# Substitutions in a minibinder directed at a DUF4183 domain

The target was a DUF4183 domain-containing protein from Candidatus Scalindua sp., and the sequence used may represent a single domain of it.

Target sequence: MARVDVLGQLTSDEILIIQAIEAGTYFIEGGVPTGVINDANVTFTLAGTPAPAASLAVYVNGQRMKITEDYTLSGNTLTMDVAPQVGDILQVDYRVDPT

The site considered here comprises strand residues E29, Y59, V60, Q91 and D93, with loop residues in the stretches N61–K66, E69–D70 and D81–I89. The binder was a 65-residue minibinder.

Starting binder: SLSKKEKKRLMLQLVRKHGLVGNPHFYFELDFKNNKIIFEAENYPEEEFEEFSKLLEELYKKYIQ

Here is the predicted structure of the unmutated complex.
């Protein structure tokens, strides 16, 4: 029986390296949360769920916000302590669980 | 004097007023304990990074500190 592997014959270590590279592709950079920016709305929805939750970085106009002080996170729901104003740019970086 | 939360909000307004919003590769964090701004940039022109950093430090000194 002949078994043909597209990458030839990989060792266990080479397979683990490839899997680690693929897992690293699940990082969201510069995500734009869904929600109205109108001086009133504090609730925004992320396209994915940060995993771990601590991987989430939140920026308003480039200024880094601090968890608990400036926002809270529950699942993929971001709640800002102070509503972003019209003209503000809300962006997030976070890692998602590939599974 | 202004609270930490009021200082953060004033800084957001100053950044917007001076047209520094919308650049996804220029970031900063306020360190009130040390009266410093910590800057971070990716693929950002060095001359523009220096100009923005200097402006933000001047705004911080004038209005926040």
């Amino acid at each position: 029986m002949a078994r043909v592997d597209v990458l030839g014959q990989l060792t266990s270590d080479e397979i683990l390296i490839i899997q680690a590279i693929e897992a690293g592709t699940y990082f969201i950079e510069g995500g734009v949360p869904t929600g109205v920016i109108n001086d009133a709305n504090v609730t925004f929805t992320l396209a994915g769920t940060p995993a771990p939750a601590a991987s989430l970085a939140v920026y308003v106009n480039g200024q880094r916000m601090k968890i608990t002080e400036d926002y809270t996170l529950s699942g993929n729901t971001l709640t800002m302590d102070v509503a972003p104003q019209v003209g503000d740019i809300l962006q997030v970086d976070y890692r998602v669980d590939p599974t | 004097s202004l609270s930490k939360k009021e200082k953060k909000r004033l800084m957001l307004q100053l950044v917007r007023k001076h047209g520094l919003v919308g650049n996804p590769h220029f970031y900063f964090e306020l360190d009130f304990k040390n009266n410093k701004i910590i800057f971070e940039a990716e693929n950002y022109p060095e001359e523009e990074f220096e100009e923005f950093s200097k402006l933000l430090e001047e705004l911080y000194k004038k209005y926040i500190q």

All structures and binding effects described here were predicted, not measured. Each candidate was compared with its parent, the best design up to that point. Substitutions always refer to the binder, whose starting form had no reliable placement on the target.

## 1. Candidate 1

K4Y, Q13P and R16D altered the first helix, where no contacts could yet be assigned. The candidate ranked lower and also lacked a dependable pose. Proline may have disrupted the helix, though its effect was not isolated.

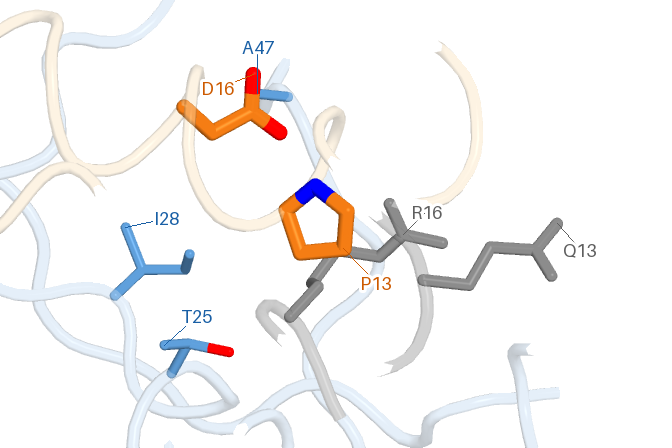
R16D and Q13P near target T25, I28 and A47, with the parent overlaid on the new pose; old side chains are gray, new ones orange and target residues blue. Here and below, any dashes link polar atoms that lie close in one sampled model; the text goes by what most predictions agree on, which may be fewer bonds.

## 2. Candidate 2

E29K reversed a charge on the binder's first strand, and E42D shortened an acid on the second. The pair ranked lower, with no settled interface to explain why.

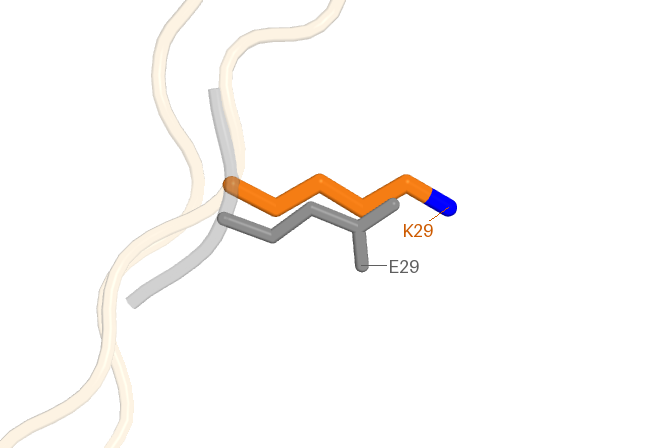
E29K with the parent overlaid, and no target residue near enough to draw.

## 3. Candidate 3

Q13K added a positive charge to the first helix, while F28L removed an aromatic ring from the first strand. This design ranked lower, and its placement stayed uncertain.

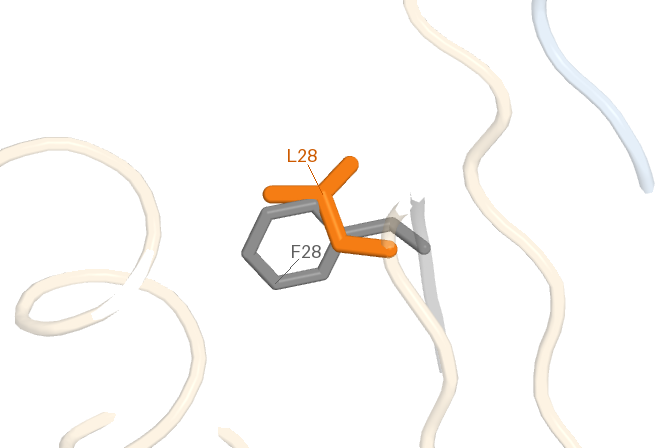
F28L with the parent overlaid, and no target residue within drawing range.

## 4. Candidate 4

R9K and M11P in the first helix accompanied F28H in the first strand. The result ranked lower, again without a credible pose. Proline cannot donate a backbone hydrogen bond and may have weakened the helix.

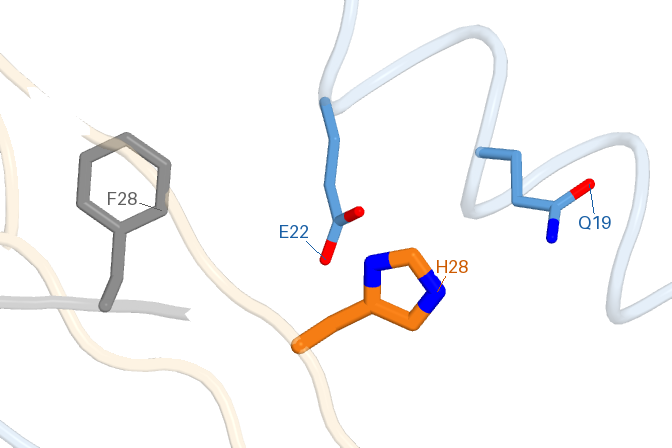
F28H beside target Q19 and E22, with the parent overlaid.

## 5. Candidate 5

R9L and R16H replaced arginines in the first helix, reducing its positive charge. A lower rank followed, and no trustworthy contacts emerged.

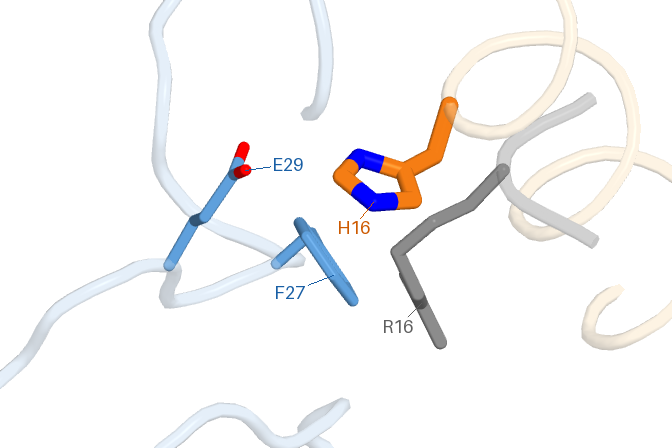
R16H beside target F27 and E29, with the parent overlaid.

## 6. Candidate 6

M11H made one position in the first helix more polar, and R16L made another hydrophobic. Together they ranked lower and left the binding mode unresolved.

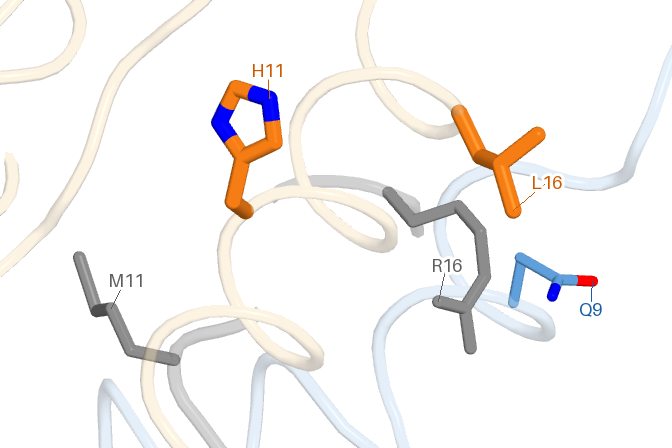
R16L and M11H with target Q9 and the parent overlaid.

## 7. Candidate 7

K8Y put a ring on the first helix, while F26H and F28N made the first strand more polar. The candidate ranked lower and was not reliably docked. Losing the phenylalanines may have loosened the binder's own packing.

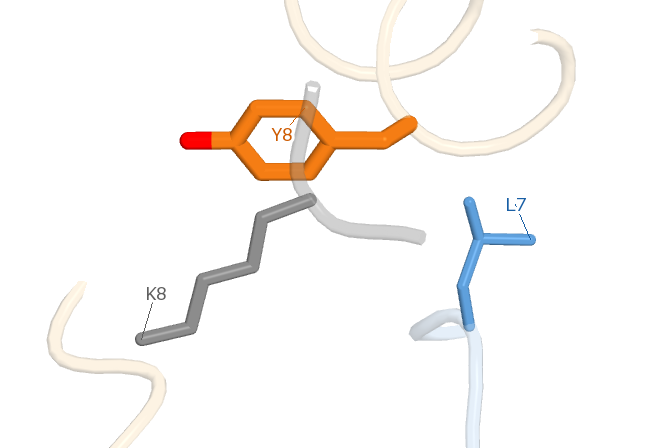
K8Y beside target L7, with the parent overlaid.

## 8. Candidate 8

G22T gave a side chain to the loop after the first helix and was paired with F28L. This combination ranked lower, its pose too doubtful to suggest a cause.

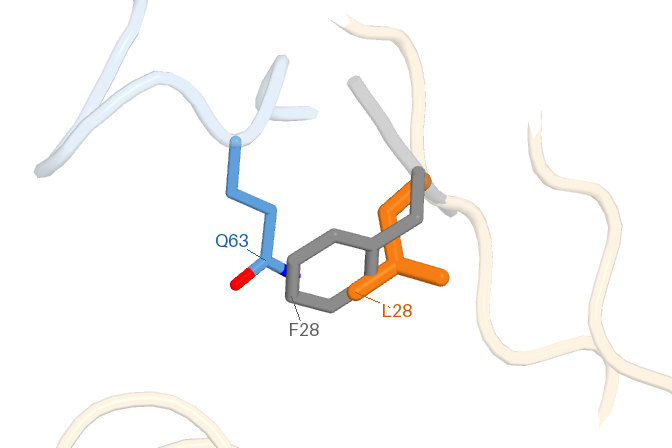
F28L beside target Q63, with the parent overlaid.

## 9. Candidate 9

V21T added a hydroxyl to that loop, Y27G removed a ring from the first strand, and L56K charged the second helix. The design ranked lower and found no definite site. Glycine, a poor strand former, may have contributed.

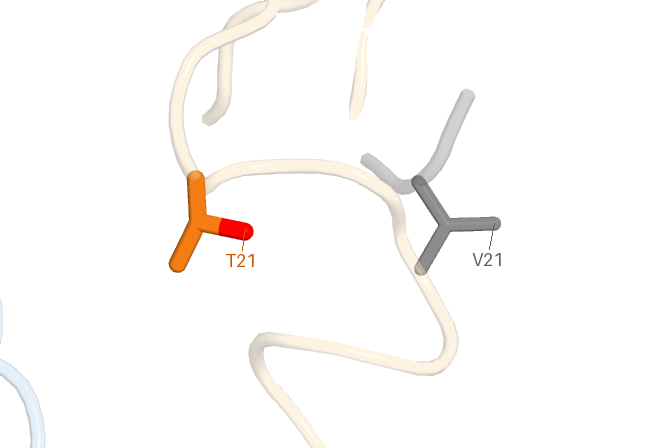
V21T with the parent overlaid, and no target residue close by.

## 10. Candidate 10

R9M and R16H exchanged arginines of the first helix for largely uncharged side chains. They ranked lower, with no dependable contacts to interpret, so the starting design remained the parent.

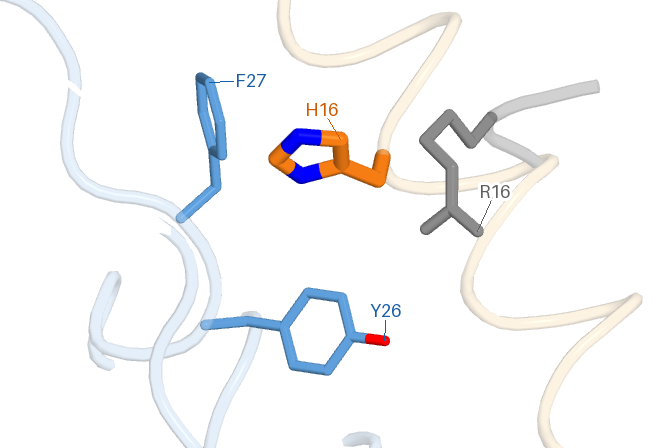
R16H beside target Y26 and F27, with the parent overlaid.

## 11. Candidate 11

L12I in the first helix, V21I in the following loop and E42Y in the second strand replaced residues with no assignable partners. The candidate ranked far higher, adopted a confident pose and became the parent.

Binder I12 packed against target V60 and M65, and its backbone hydrogen-bonded to N61. Binder I21 rested on target N61 and I89, whereas Y42 only grazed target E29. The branched isoleucines plausibly fitted these largely hydrophobic surfaces, and removing E42 may have eased repulsion from the acidic target. None of the substitutions was tested alone, so the credit could not be divided.

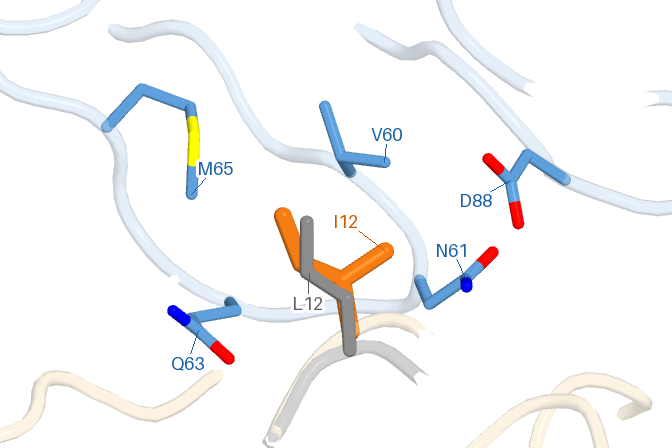
L12I among target V60, N61, Q63, M65 and D88.

## 12. Candidate 12

K8R, M11F and R16I changed the first helix. In the parent, K8 formed salt bridges with target E69 and D70, lay against D70 and made a backbone hydrogen bond to Q63, on which M11 packed. R16 hydrogen-bonded to target Q85, contacted Q85 and G87, and paired with D88.

The variant ranked far lower, and the pose became unreliable. Isoleucine could not reproduce arginine's charge pairing, although the bulkier residues at positions 8 and 11 may also have interfered.

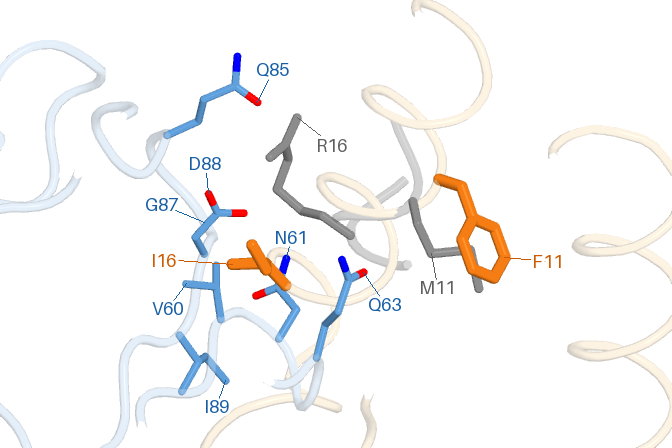
R16I and M11F laid onto the parent's pose, near target N61, Q63, Q85 and D88.

## 13. Candidate 13

Q13F and R16Y placed aromatic rings on the first helix. Binder Q13 had only brushed target Q85, while R16 engaged Q85, G87 and D88. This candidate ranked far lower and had no secure placement. Loss of the salt bridge to D88 was again a likely factor, with crowding by the rings another possibility.

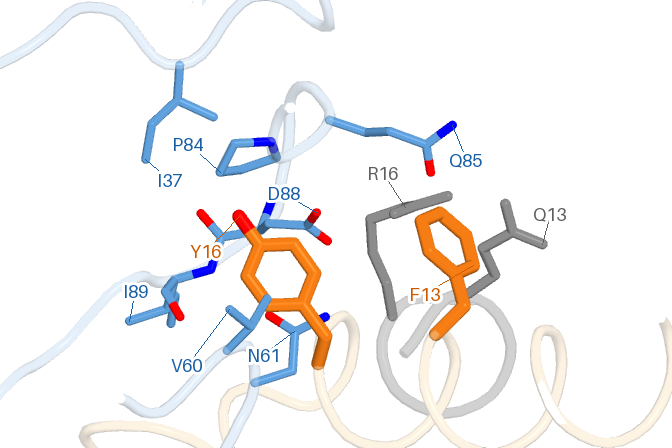
R16Y and Q13F laid onto the parent's pose, near target P84, Q85, D88 and I89.

## 14. Candidate 14

P24N replaced a loop proline in marginal contact with target Q91, and Y42H replaced the tyrosine that skimmed target E29. The design ranked lower.

Binder N24 packed against target Y59 and D93 and hydrogen-bonded to D93, I12 gained contact with target Q63, and H42 had no persistent partner. These additions did not explain the decline. Proline's rigidity or tyrosine's larger ring may have mattered more than the new contacts.

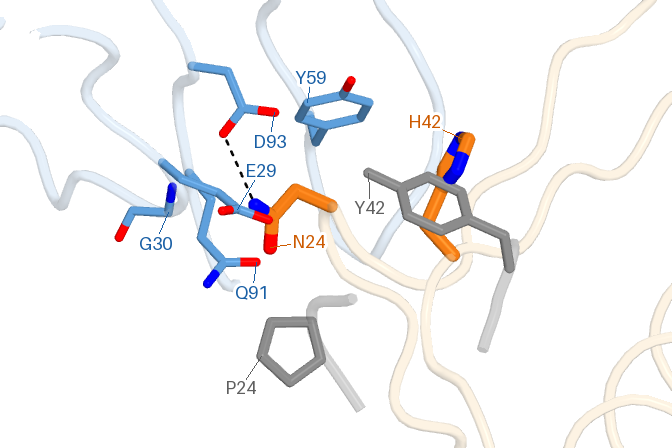
P24N and Y42H with the parent overlaid, near target E29, Y59, Q91 and D93.

## 15. Candidate 15

F28Y and L30Q added polar groups to the first strand. Binder F28 had made backbone-to-backbone hydrogen bonds with target G62 and R64 and packed against G62 and Q63, while L30 also leaned on Q63.

The pair ranked far lower, and no convincing pose survived. Tyrosine retains the same backbone groups, so the side chains probably disturbed the packing that held this strand against the target.

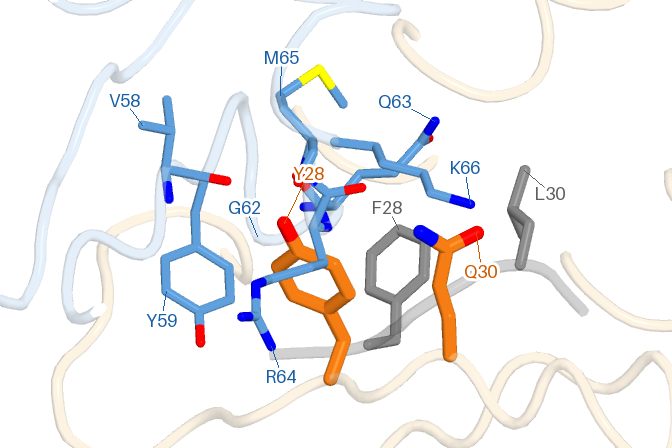
F28Y and L30Q laid onto the parent's pose, near target G62, Q63 and R64.

## 16. Candidate 16

F52R and L55K exchanged hydrophobic residues of the second helix for basic ones, at positions with no lasting target contact. The candidate ranked higher and was carried forward as the parent.

Neither new side chain touched the target consistently. Elsewhere, binder I12 gained packing with target Q63 and N23 with I89, while R16 lost its packing on Q85 but kept the hydrogen bond. The benefit was presumably indirect, through better charge complementarity or a small adjustment of the fold.

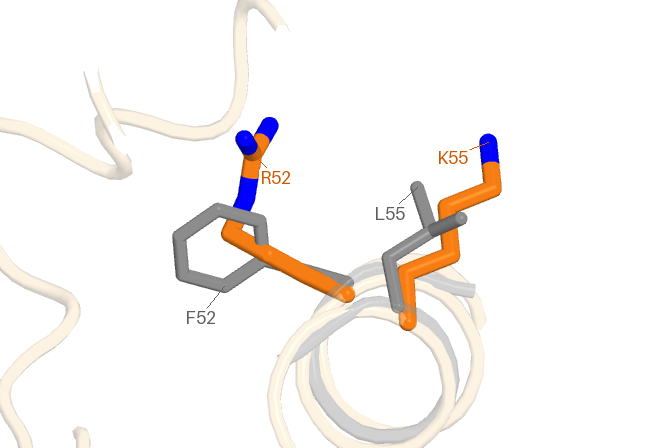
F52R and L55K, with no target residue near enough to draw.

## 17. Candidate 17

K4A and R16Q removed positive charges from the first helix, and N23D added a negative one to the loop. Binder K4 had paired with target E69, R16 had engaged Q85, G87 and D88, and N23 had lain against I89.

These substitutions ranked far lower. Binder A4 and D23 made no sustained contact. Q16 still packed on target G87 and hydrogen-bonded to D88 and the backbone of V86, but the salt bridge was gone. Neutral hydrogen bonds apparently did not compensate for the combined loss of charge pairing and loop packing.

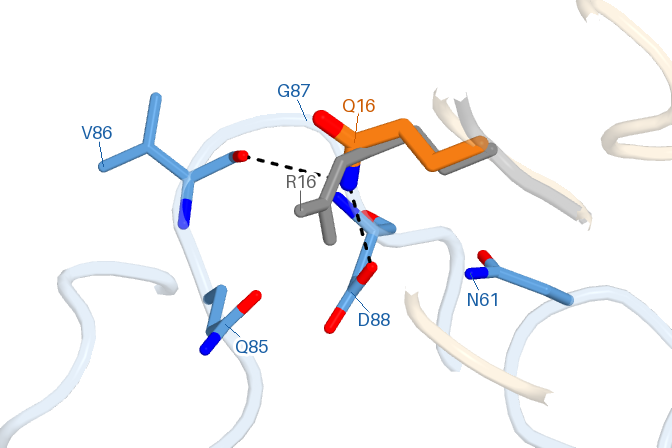
R16Q among target N61, Q85, V86, G87 and D88.

## 18. Candidate 18

K8H changed the helical lysine that engaged target Q63, E69 and D70. In the first strand, F26L replaced a residue that scarcely reached target G62, and F28L replaced the one lying along G62, Q63 and R64.

The candidate ranked far lower, with no well-defined pose. Histidine is shorter than lysine and mostly neutral, so it probably could not sustain the salt bridges, and the smaller leucines may have supported the strand less well.

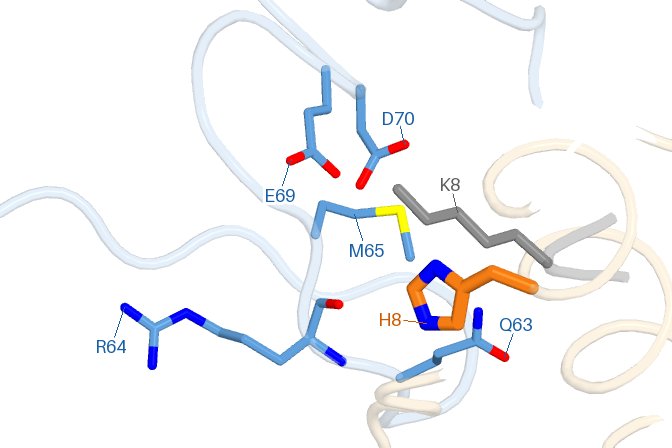
K8H laid onto the parent's pose, near target Q63, E69 and D70.

## 19. The resulting design and the target's preferences

The best design overall was candidate 16, carrying L12I, V21I, E42Y, F52R and L55K. It ranked far higher than the start and had a confident predicted interface.

Final binder: SLSKKEKKRLMIQLVRKHGLIGNPHFYFELDFKNNKIIFEAYNYPEEEFEERSKKLEELYKKYIQ

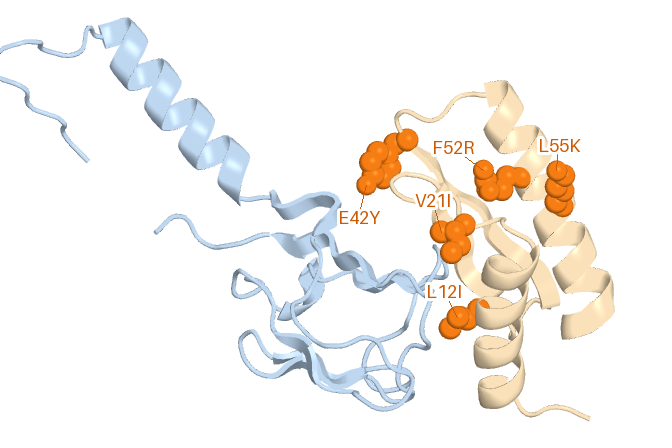
The whole final complex, with the target pale blue, the binder pale orange and side chains differing from the start as orange spheres.

The predictions favored a first helix with long, basic side chains facing the target's acids: K4 to E69, K5 to D81, K8 to E69 and D70, and R16 to D88. They also favored aliphatic packing, with binder I12 on target V60, Q63 and M65, I21 on N61 and I89, M11 on Q63 and V15 on N61.

On the first strand, the preferred design kept hydrophobic F28 and L30 against target Q63, with the backbone of F28 bonded to G62 and R64. Binder Y27 lay on target Y59 and G62 and, like the backbone of P24, hydrogen-bonded to Q91. At the margins, binder N23 met target I89, binder E29 met target R64, and Y42 met target E29. Basic residues at positions 52 and 55 were favored without direct contact.

Because substitutions always came in groups, these preferences remained inferences. The predictions argued against removing positive charge at binder positions 4, 8 and 16, adding an acid at 23, placing aromatic rings at 11 or 13, replacing F28 or L30, and exchanging P24 and Y42 for asparagine and histidine.